# Fitting a minibinder to a bacterial heme-binding protein

The surface to be covered on this bacterial heme-binding protein is built mostly from helices and their connecting loops. Leucines, methionines and alanines give it a greasy character, interrupted by a glutamate, an arginine and a few other polar groups.

Target sequence: MPLTNEVARRMIAASQQKARELGVTVSTAIVDAEGRLFTFERMEGSRWISVEVSQAKAYTGALLGRDGPELAQMAPASLAALSTMHHHALMPNGSVTTLREDGVLIAGIGCSGATDEQDGECAHAARDAYSA

The starting binder, 93 residues long: MSLFVQMMHLLTDLGLQGDKDSEEFRLKLVAVYNAFMNSPRDDDGQKYINDLYAILDEAKKTFGENSKQYKIIEEYVKVGVKFIKAVVEARRQ

Modelled complex:
């Protein structure tokens, strides 16, 4: 299923519903497989830094093609060198989420505004809504 | 997927191998990319293409052509040559 605005809005809504269930607010960003921001939404009340951090997480997922736990295995110097090749900030936190369909990368997804674990739950909710 | 994103994924795959030699080769590949992108706009890219092939030959000697590391570097070089040619062509527009 291609990434469309309709599907992306559903994914954003799912991340925000999870945030409400957790009692937190987040910003959610979806970056496509070409490495470009596809959609972004900030919940009212989310901290100002969440706007930039959610996007950095989504870019990291899309540009590196791996979920946060796998990226955590890379040496910090290795991640820093990759950052020199791109002008968007990379943030390889554990909550970095990738969306794949039949092994093909569709998007990187990032949420920010809560703990990294809670951010990951919200990003995973967005990912799960892709095929809902 | 753009040539640039493909290169990034391959460098990530190489960095995830975890061994010292893979890390050294990954840094060499990043260095060639950055040097090319900082080259004069009228550069024909041939020096950097030659550098990529030299790194690939070194990787064959280090890992052997049947290794996972060599195969990742081989694919990176193929994509990287296409990328350099595309950038050179775009600069001439």
């Amino acid at each position: 299923m291609p990434l469309t605005n309709e599907v992306a809005r559903r994914m954003i809504a799912a991340s925000q519903q999870k945030a409400r269930e957790l009692g937190v607010t987040v910003s959610t960003a979806i970056v496509d497989a070409e490495g470009r921001l596809f959609t972004f939404e900030r919940m009212e009340g989310s901290r100002w830094i969440s706007v930039e951090v959610s996007q950095a997480k989504a870019y990291t997922g899309a540009l590196l093609g791996r979920d946060g736990p796998e990226l955590a295995q890379m040496a910090p110097a290795s991640l820093a060198a990759l950052s020199t090749m791109h002008h968007h900030a990379l943030m390889p936190n554990g909550s970095v989420t990738t969306l794949r369909e039949d092994g093909v990368l569709i998007a990187g997804i990032g949420c920010s505004g809560a703990t990294d674990e809670q951010d990951g739950e919200c990003a995973h909710a967005a990912r799960d809504a892709y095929s809902a | 997927m753009s040539l640039f994103v493909q290169m990034m994924h391959l460098l990530t795959d190489l960095g995830l191998q975890g061994d010292k030699d893979s890390e050294e080769f990954r840094l060499k590949l990043v260095a060639v990319y950055n040097a090319f992108m900082n080259s004069p706009r009228d550069d024909d890219g041939q020096k950097y293409i030659n550098d990529l092939y030299a790194i690939l030959d070194e990787a064959k000697k280090t890992f052997g052509e049947n290794s996972k590391q060599y195969k990742i570097i081989e694919e990176y070089v193929k994509v990287g040559v296409k990328f350099i040619k595309a950038v050179v062509e775009a600069r001439r527009q």

The binder's first helix lies across target L63, L64, L82 and M85, with binder D13 forming a salt bridge to target R66. Its second helix meets target S78, T84 and M85, and its N-terminus reaches target E34.

All structures and binding effects here are computed predictions, not laboratory measurements. Each mutant is made from the current lead, the best design so far, and compared with it. Residues belong to the binder unless marked as the target's.

## M1K + L11V + E23H

In the presence of M1K + L11V + E23H, predicted binding appears diminished. The mutant cannot be placed reliably, so only the old contacts offer clues. Valine may fall short of target L82 and M85, which L11 reaches, and histidine may forfeit E23's hydrogen bond to target S78.

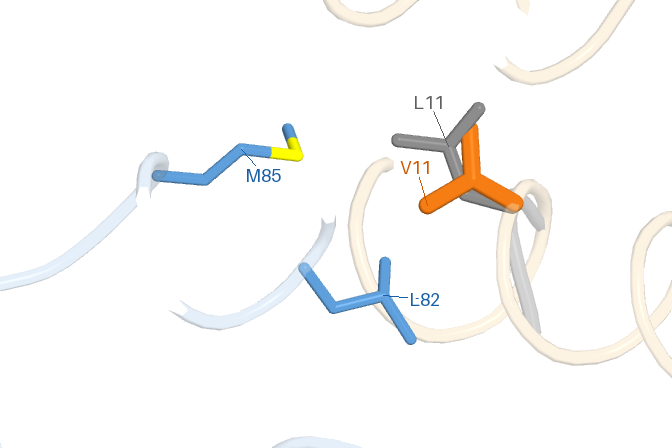
L11V beside target L82 and M85, with the old side chain gray, the new one orange and target residues blue. Throughout, dashed lines are the polar contacts of just the one model drawn; the text follows the consensus of the predictions, so the two can differ.

## F4L + H9R

Set against the current lead, F4L + H9R is predicted to be an equivalent binder. On the first helix, arginine keeps histidine's hydrogen bond to the backbone of target A62 and adds one to target A33. Leucine only grazes target M85 and H86, where phenylalanine packs. Gain and loss may cancel.

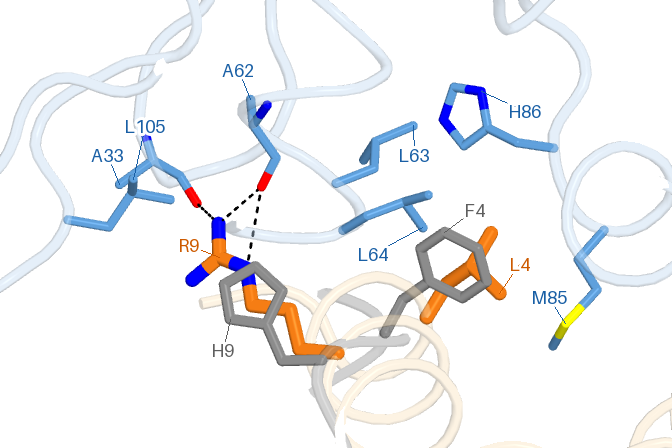
F4L and H9R with target A33, A62, M85 and H86.

## L16Q + N34D

Following L16Q + N34D, the modelled complex shows impaired binding, and its geometry is uncertain. In the lead, L16 rests against target R66 and M74, while N34 hydrogen-bonds to target T84. Added polarity at the first site or charge at the second could be responsible.

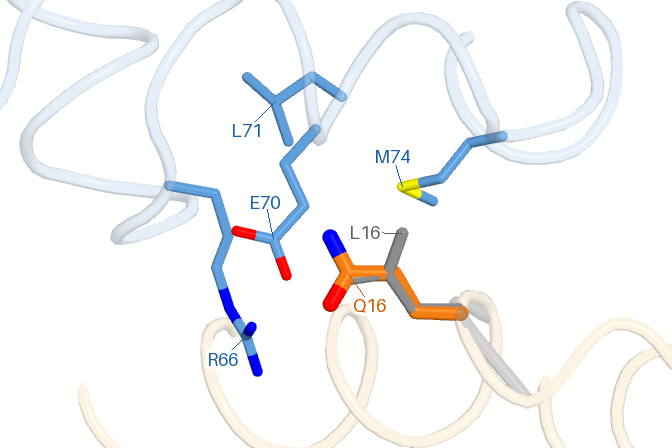
L16Q, overlaid on the earlier design's pose, near target R66 and M74.

## F4P + N34D

For F4P + N34D, the computed verdict is detrimental. No dependable arrangement emerges. Proline removes the ring that covers target M85 and H86 and may disturb the start of the first helix, though N34D remains a suspect too.

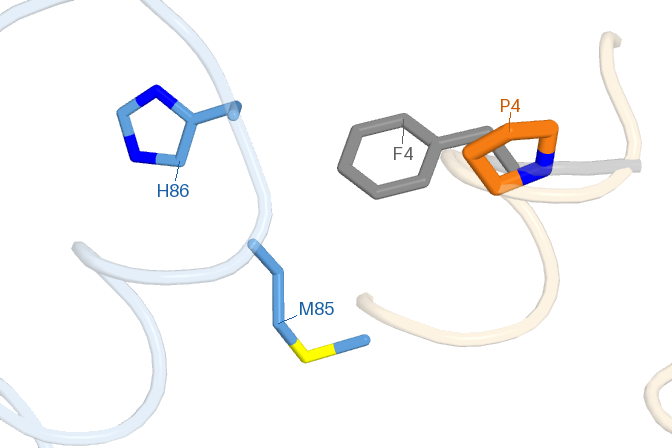
F4P beside target M85 and H86.

## F4V + V5M

With F4V + V5M present, predicted binding appears diminished. The new contacts are unclear. Valine offers target M85 and H86 less surface than phenylalanine, while methionine puts a longer chain where V5 sits against target E34.

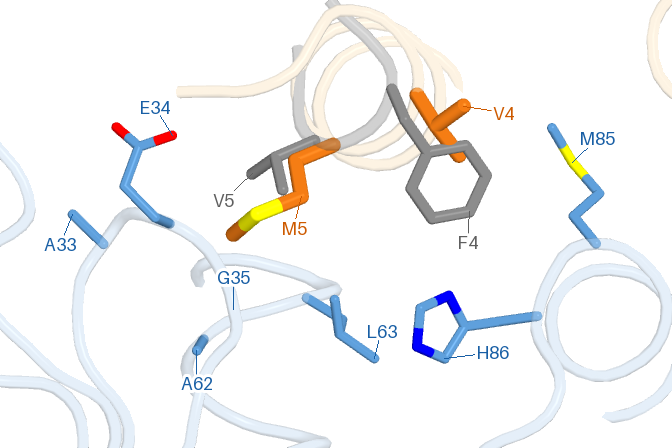
F4V and V5M with target E34, M85 and H86.

## H9R + L16D + Q46E

Compared with the current lead, H9R + L16D + Q46E is a weaker predicted binder, with no trustworthy placement. H9R is tolerated alongside F4L, and Q46, on the third helix, has no steady target contact. Suspicion therefore falls on L16D, which trades packing against target R66 and M74 for a charge.

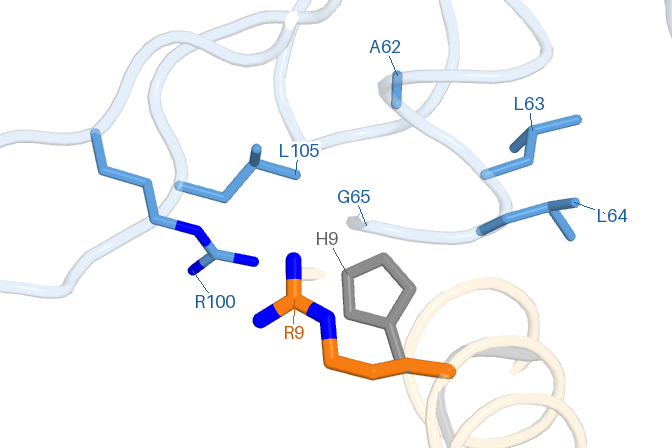
H9R, overlaid on the earlier design's pose, near target A62, L64 and G65.

## V5W + H9W

Following V5W + H9W, the complex shows impaired binding in the prediction. Two tryptophans may be too bulky where V5 meets target E34 and H9 bonds to the backbone of target A62, but the structure is too uncertain to confirm this.

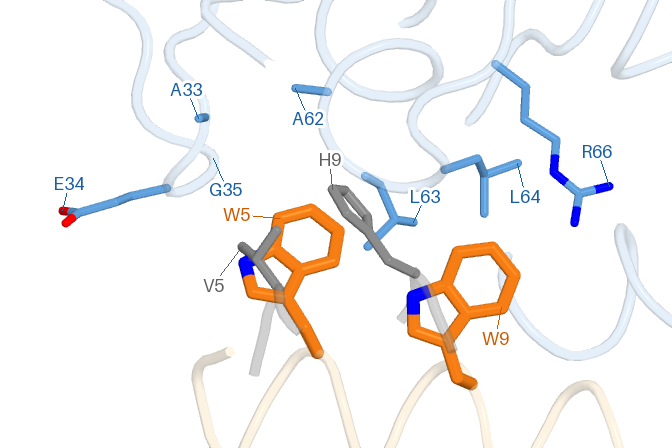
V5W and H9W with target E34, A62 and L64.

## H9R + L16A + R26L

The computed verdict on H9R + L16A + R26L is strongly beneficial, and this mutant becomes the current lead. R9 hydrogen-bonds to the backbone of target A33 as well as target A62; arginine's long reach and multiple donors suit backbone carbonyls. A16 still touches target R66 but leaves target M74, and T12 now packs against both.

On the second helix, L26 keeps arginine's packing against target S78 without its hydrogen bonds, and E23 shifts from that serine to target A75. Since H9R brings no net gain with F4L, the smaller side chains at 16 and 26 may help the helices settle, though no replacement is isolated here.

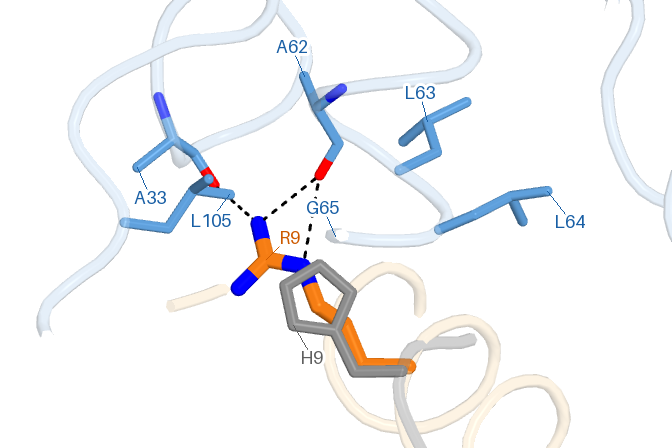
H9R beside target A33, A62, L63 and L64.

## S2T + F4M

In the presence of S2T + F4M, predicted binding appears unaffected. Position 2 bonds to target E34 through its backbone, which threonine preserves. M4 retains target H86 but loses target M85, while M8 shifts from target L82 to target H86, apparently an even trade.

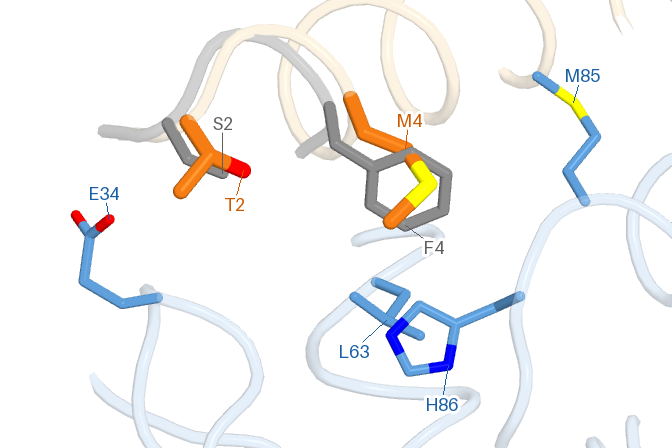
S2T and F4M with target E34, M85 and H86.

## F4L + L11I

Set against the current lead, F4L + L11I is expected to bind equally well. L4 only brushes target M85 and H86, and I11 keeps target L82 while losing target M85. M8 again picks up target H86, perhaps compensating.

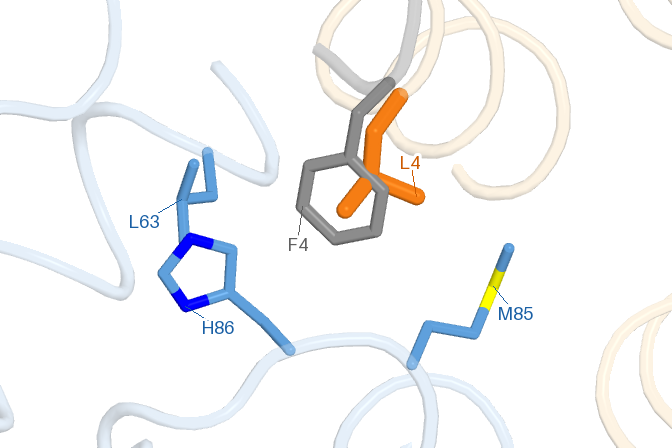
F4L beside target L63, M85 and H86.

## F4Y + R9H + L27F

Following F4Y + R9H + L27F, the modelled complex shows impaired binding. Y4 swaps packing for hydrogen bonds to target M85 and H86, and F27 packs against target A77 and A81, which leucine scarcely reaches. However, H9 loses the bond to target A33, and M8 and E23 lose packing. These losses may outweigh the new contacts.

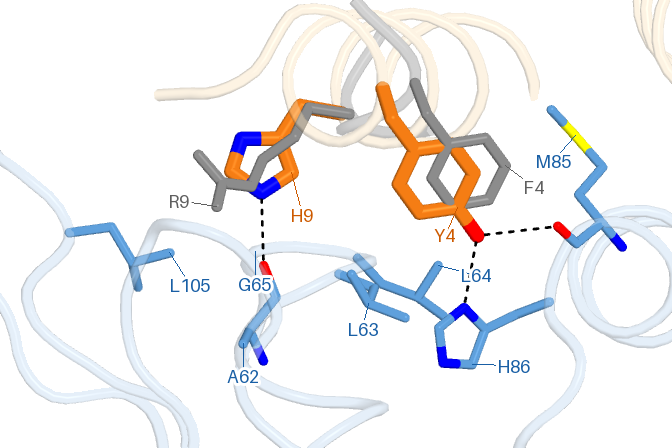
F4Y and R9H with target A62, L64, M85 and H86.

## R9H + A16L + Y53N

For R9H + A16L + Y53N, the predicted verdict is severely detrimental, with no reliable binding geometry. The mutant undoes two of the lead's replacements, facing target A33 and R66. Y53, on the third helix, has no steady target contact, so any effect there may act through the fold.

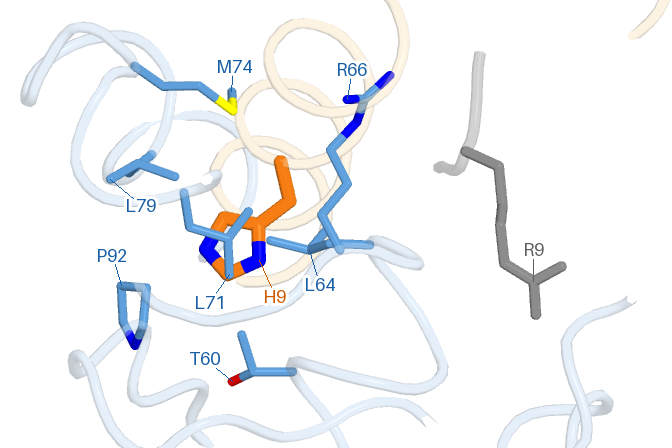
R9H, overlaid on the earlier design's pose, with target L64, R66 and M74.

## M1E + V30M

With M1E + V30M present, predicted binding appears greatly diminished. E1 loses methionine's packing and backbone hydrogen bond with target E34, and the like charges may repel. M30 touches target A81 and M85 just as valine does, so the contacts reveal no cost of its extra length.

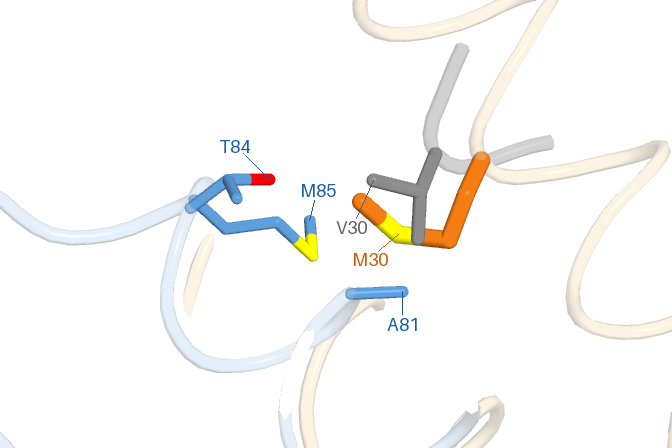
V30M beside target A81, T84 and M85.

## G18N + E24K

Set against the current lead, G18N + E24K is a stronger predicted binder and takes its place. The contacts explain little. N18, in the loop after the first helix, only skims target Q73 and M74, and position 24 has no steady target contact before or after. Loop shape or overall charge may contribute.

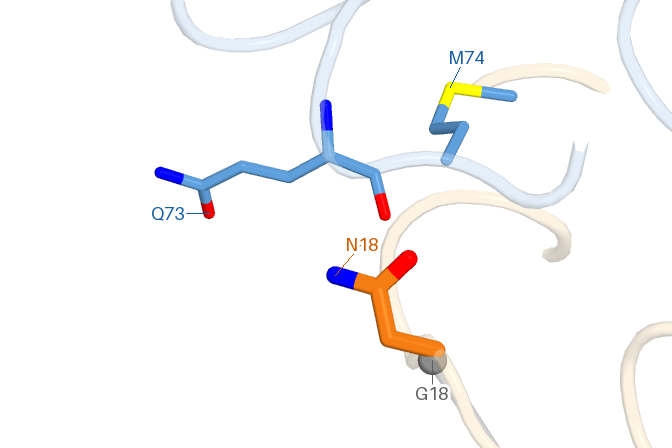
G18N beside target Q73 and M74.

## R9F + A16V + V30F

Following R9F + A16V + V30F, the modelled complex shows severely impaired binding. F9 packs against target L63, L64, G65 and L105, but cannot make R9's hydrogen bonds to the backbone of target A33, A62 and L63, a likely cost. V16 adds target M74. F30 keeps valine's partners, yet nearby N34 loses its bond to target T84, perhaps through crowding.

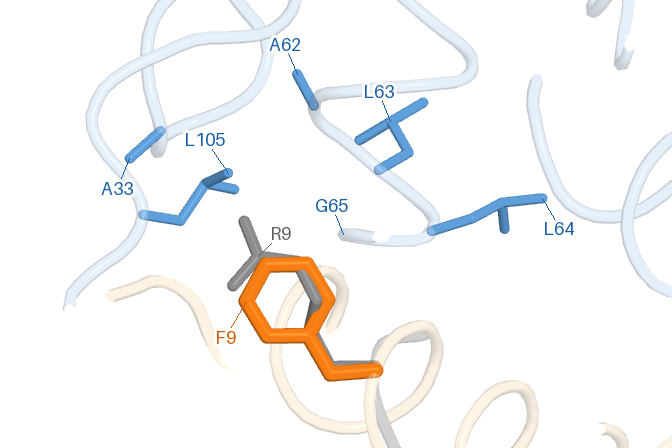
R9F beside target A33, A62, L63 and L105.

## S2N + M8W + T12W

The computed verdict on S2N + M8W + T12W is strongly detrimental. The tryptophans spread over more hydrophobic surface, including target L71, L79 and L90. Meanwhile, positions 2 and 5 lose target E34, R9 loses target A33, and A16 loses target R66. Bulk in the middle of the first helix may pry its ends away.

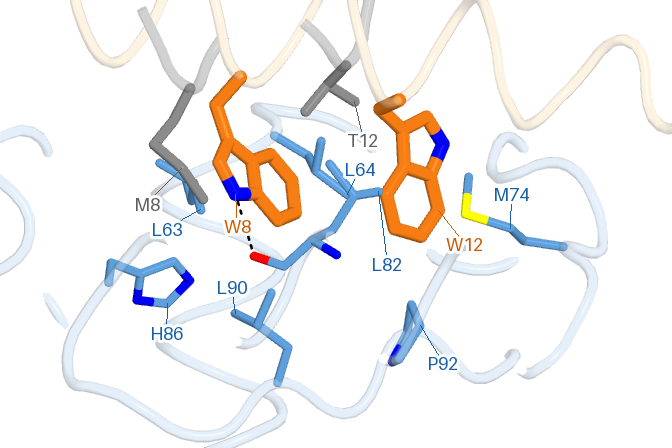
M8W and T12W with target L64, M74, L82 and L90.

## S2Y + T12F + N34S

In the presence of S2Y + T12F + N34S, predicted binding appears sharply diminished. F12 trades target L64 for target L71 and L82, and V5 and A16 again lose their contacts, suggesting a similar displacement. Y2 and S34 also give up hydrogen bonds to target E34 and T84, respectively.

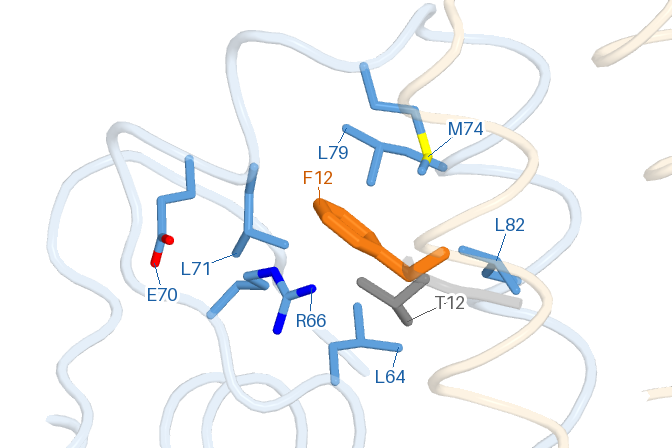
T12F beside target R66, L71, M74 and L82.

## A16S + N18T + N34D

Compared with the current lead, A16S + N18T + N34D is a weaker predicted binder. S16 exchanges packing for a hydrogen bond with target R66, T18 grazes target Q73, and D34 keeps the bond to target T84. The contacts give no clear cause, although every mutant carrying N34D fares worse.

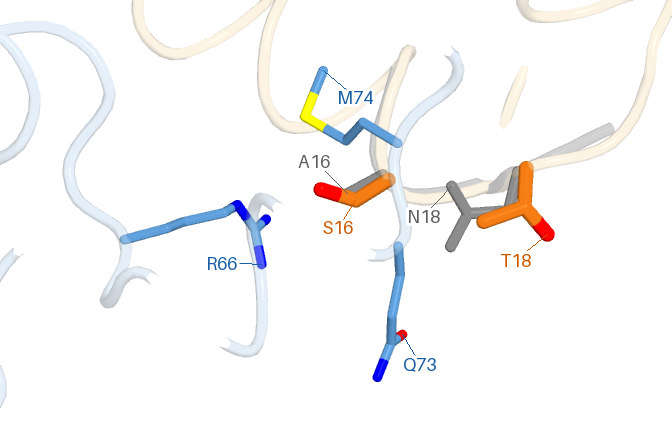
A16S and N18T with target R66, Q73 and M74.

## S2K + T12S

Following S2K + T12S, the modelled complex shows unchanged binding. K2 loses the backbone bond to target E34. S12 gives up packing against target R66 and M74 but hydrogen-bonds to target R66 and the backbone of target L64, which may make up the difference.

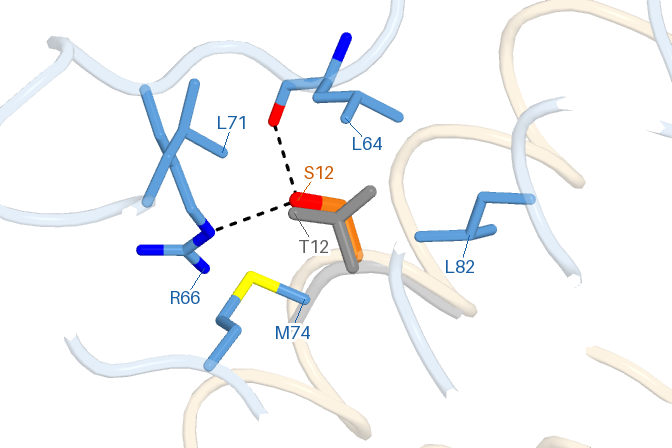
T12S beside target L64, R66 and M74.

## What this target wants from a binder

The best design carries H9R + L16A + G18N + E24K + R26L and is predicted to bind far better than the starting one.

Final sequence: MSLFVQMMRLLTDLGAQNDKDSEKFLLKLVAVYNAFMNSPRDDDGQKYINDLYAILDEAKKTFGENSKQYKIIEEYVKVGVKFIKAVVEARRQ

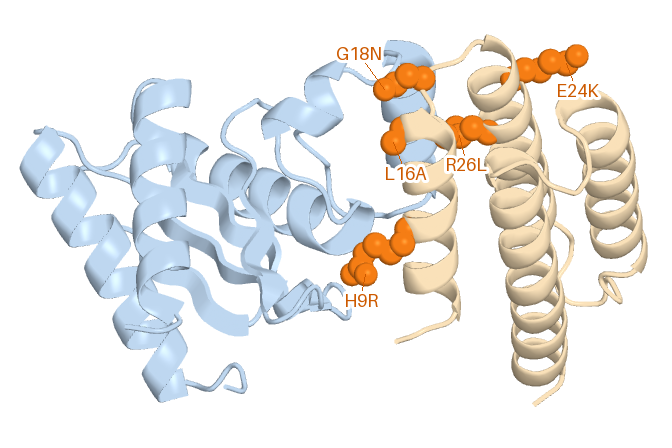
The final complex, with the target pale blue, the binder pale orange and side chains that differ from the start as orange spheres.

On the first helix, the predictions favor arginine at 9, bonding to the backbone of target A33, A62 and L63, together with a small threonine or serine at 12 and alanine at 16. D13 supplies the salt bridge to target R66, though it is never varied.

Around target L82, M85 and H86, they favor hydrophobic cover from F4, M8, L11, V30 and Y33. Position 4 tolerates leucine or methionine, and position 11 isoleucine. The preferred second helix has leucine at 26 against target S78 and neutral asparagine at 34 bonding to target T84. N18 and K24 help as a pair, for unclear reasons.

The predictions disfavor aromatic rings at 8, 9 and 12, larger side chains at 30, polar ones at 16, and acids at 1 or 34, although each warning comes from combined replacements. Overall, they favor moderate side chains that keep both helices seated and the backbone hydrogen bonds intact over large ones that simply touch more of the target.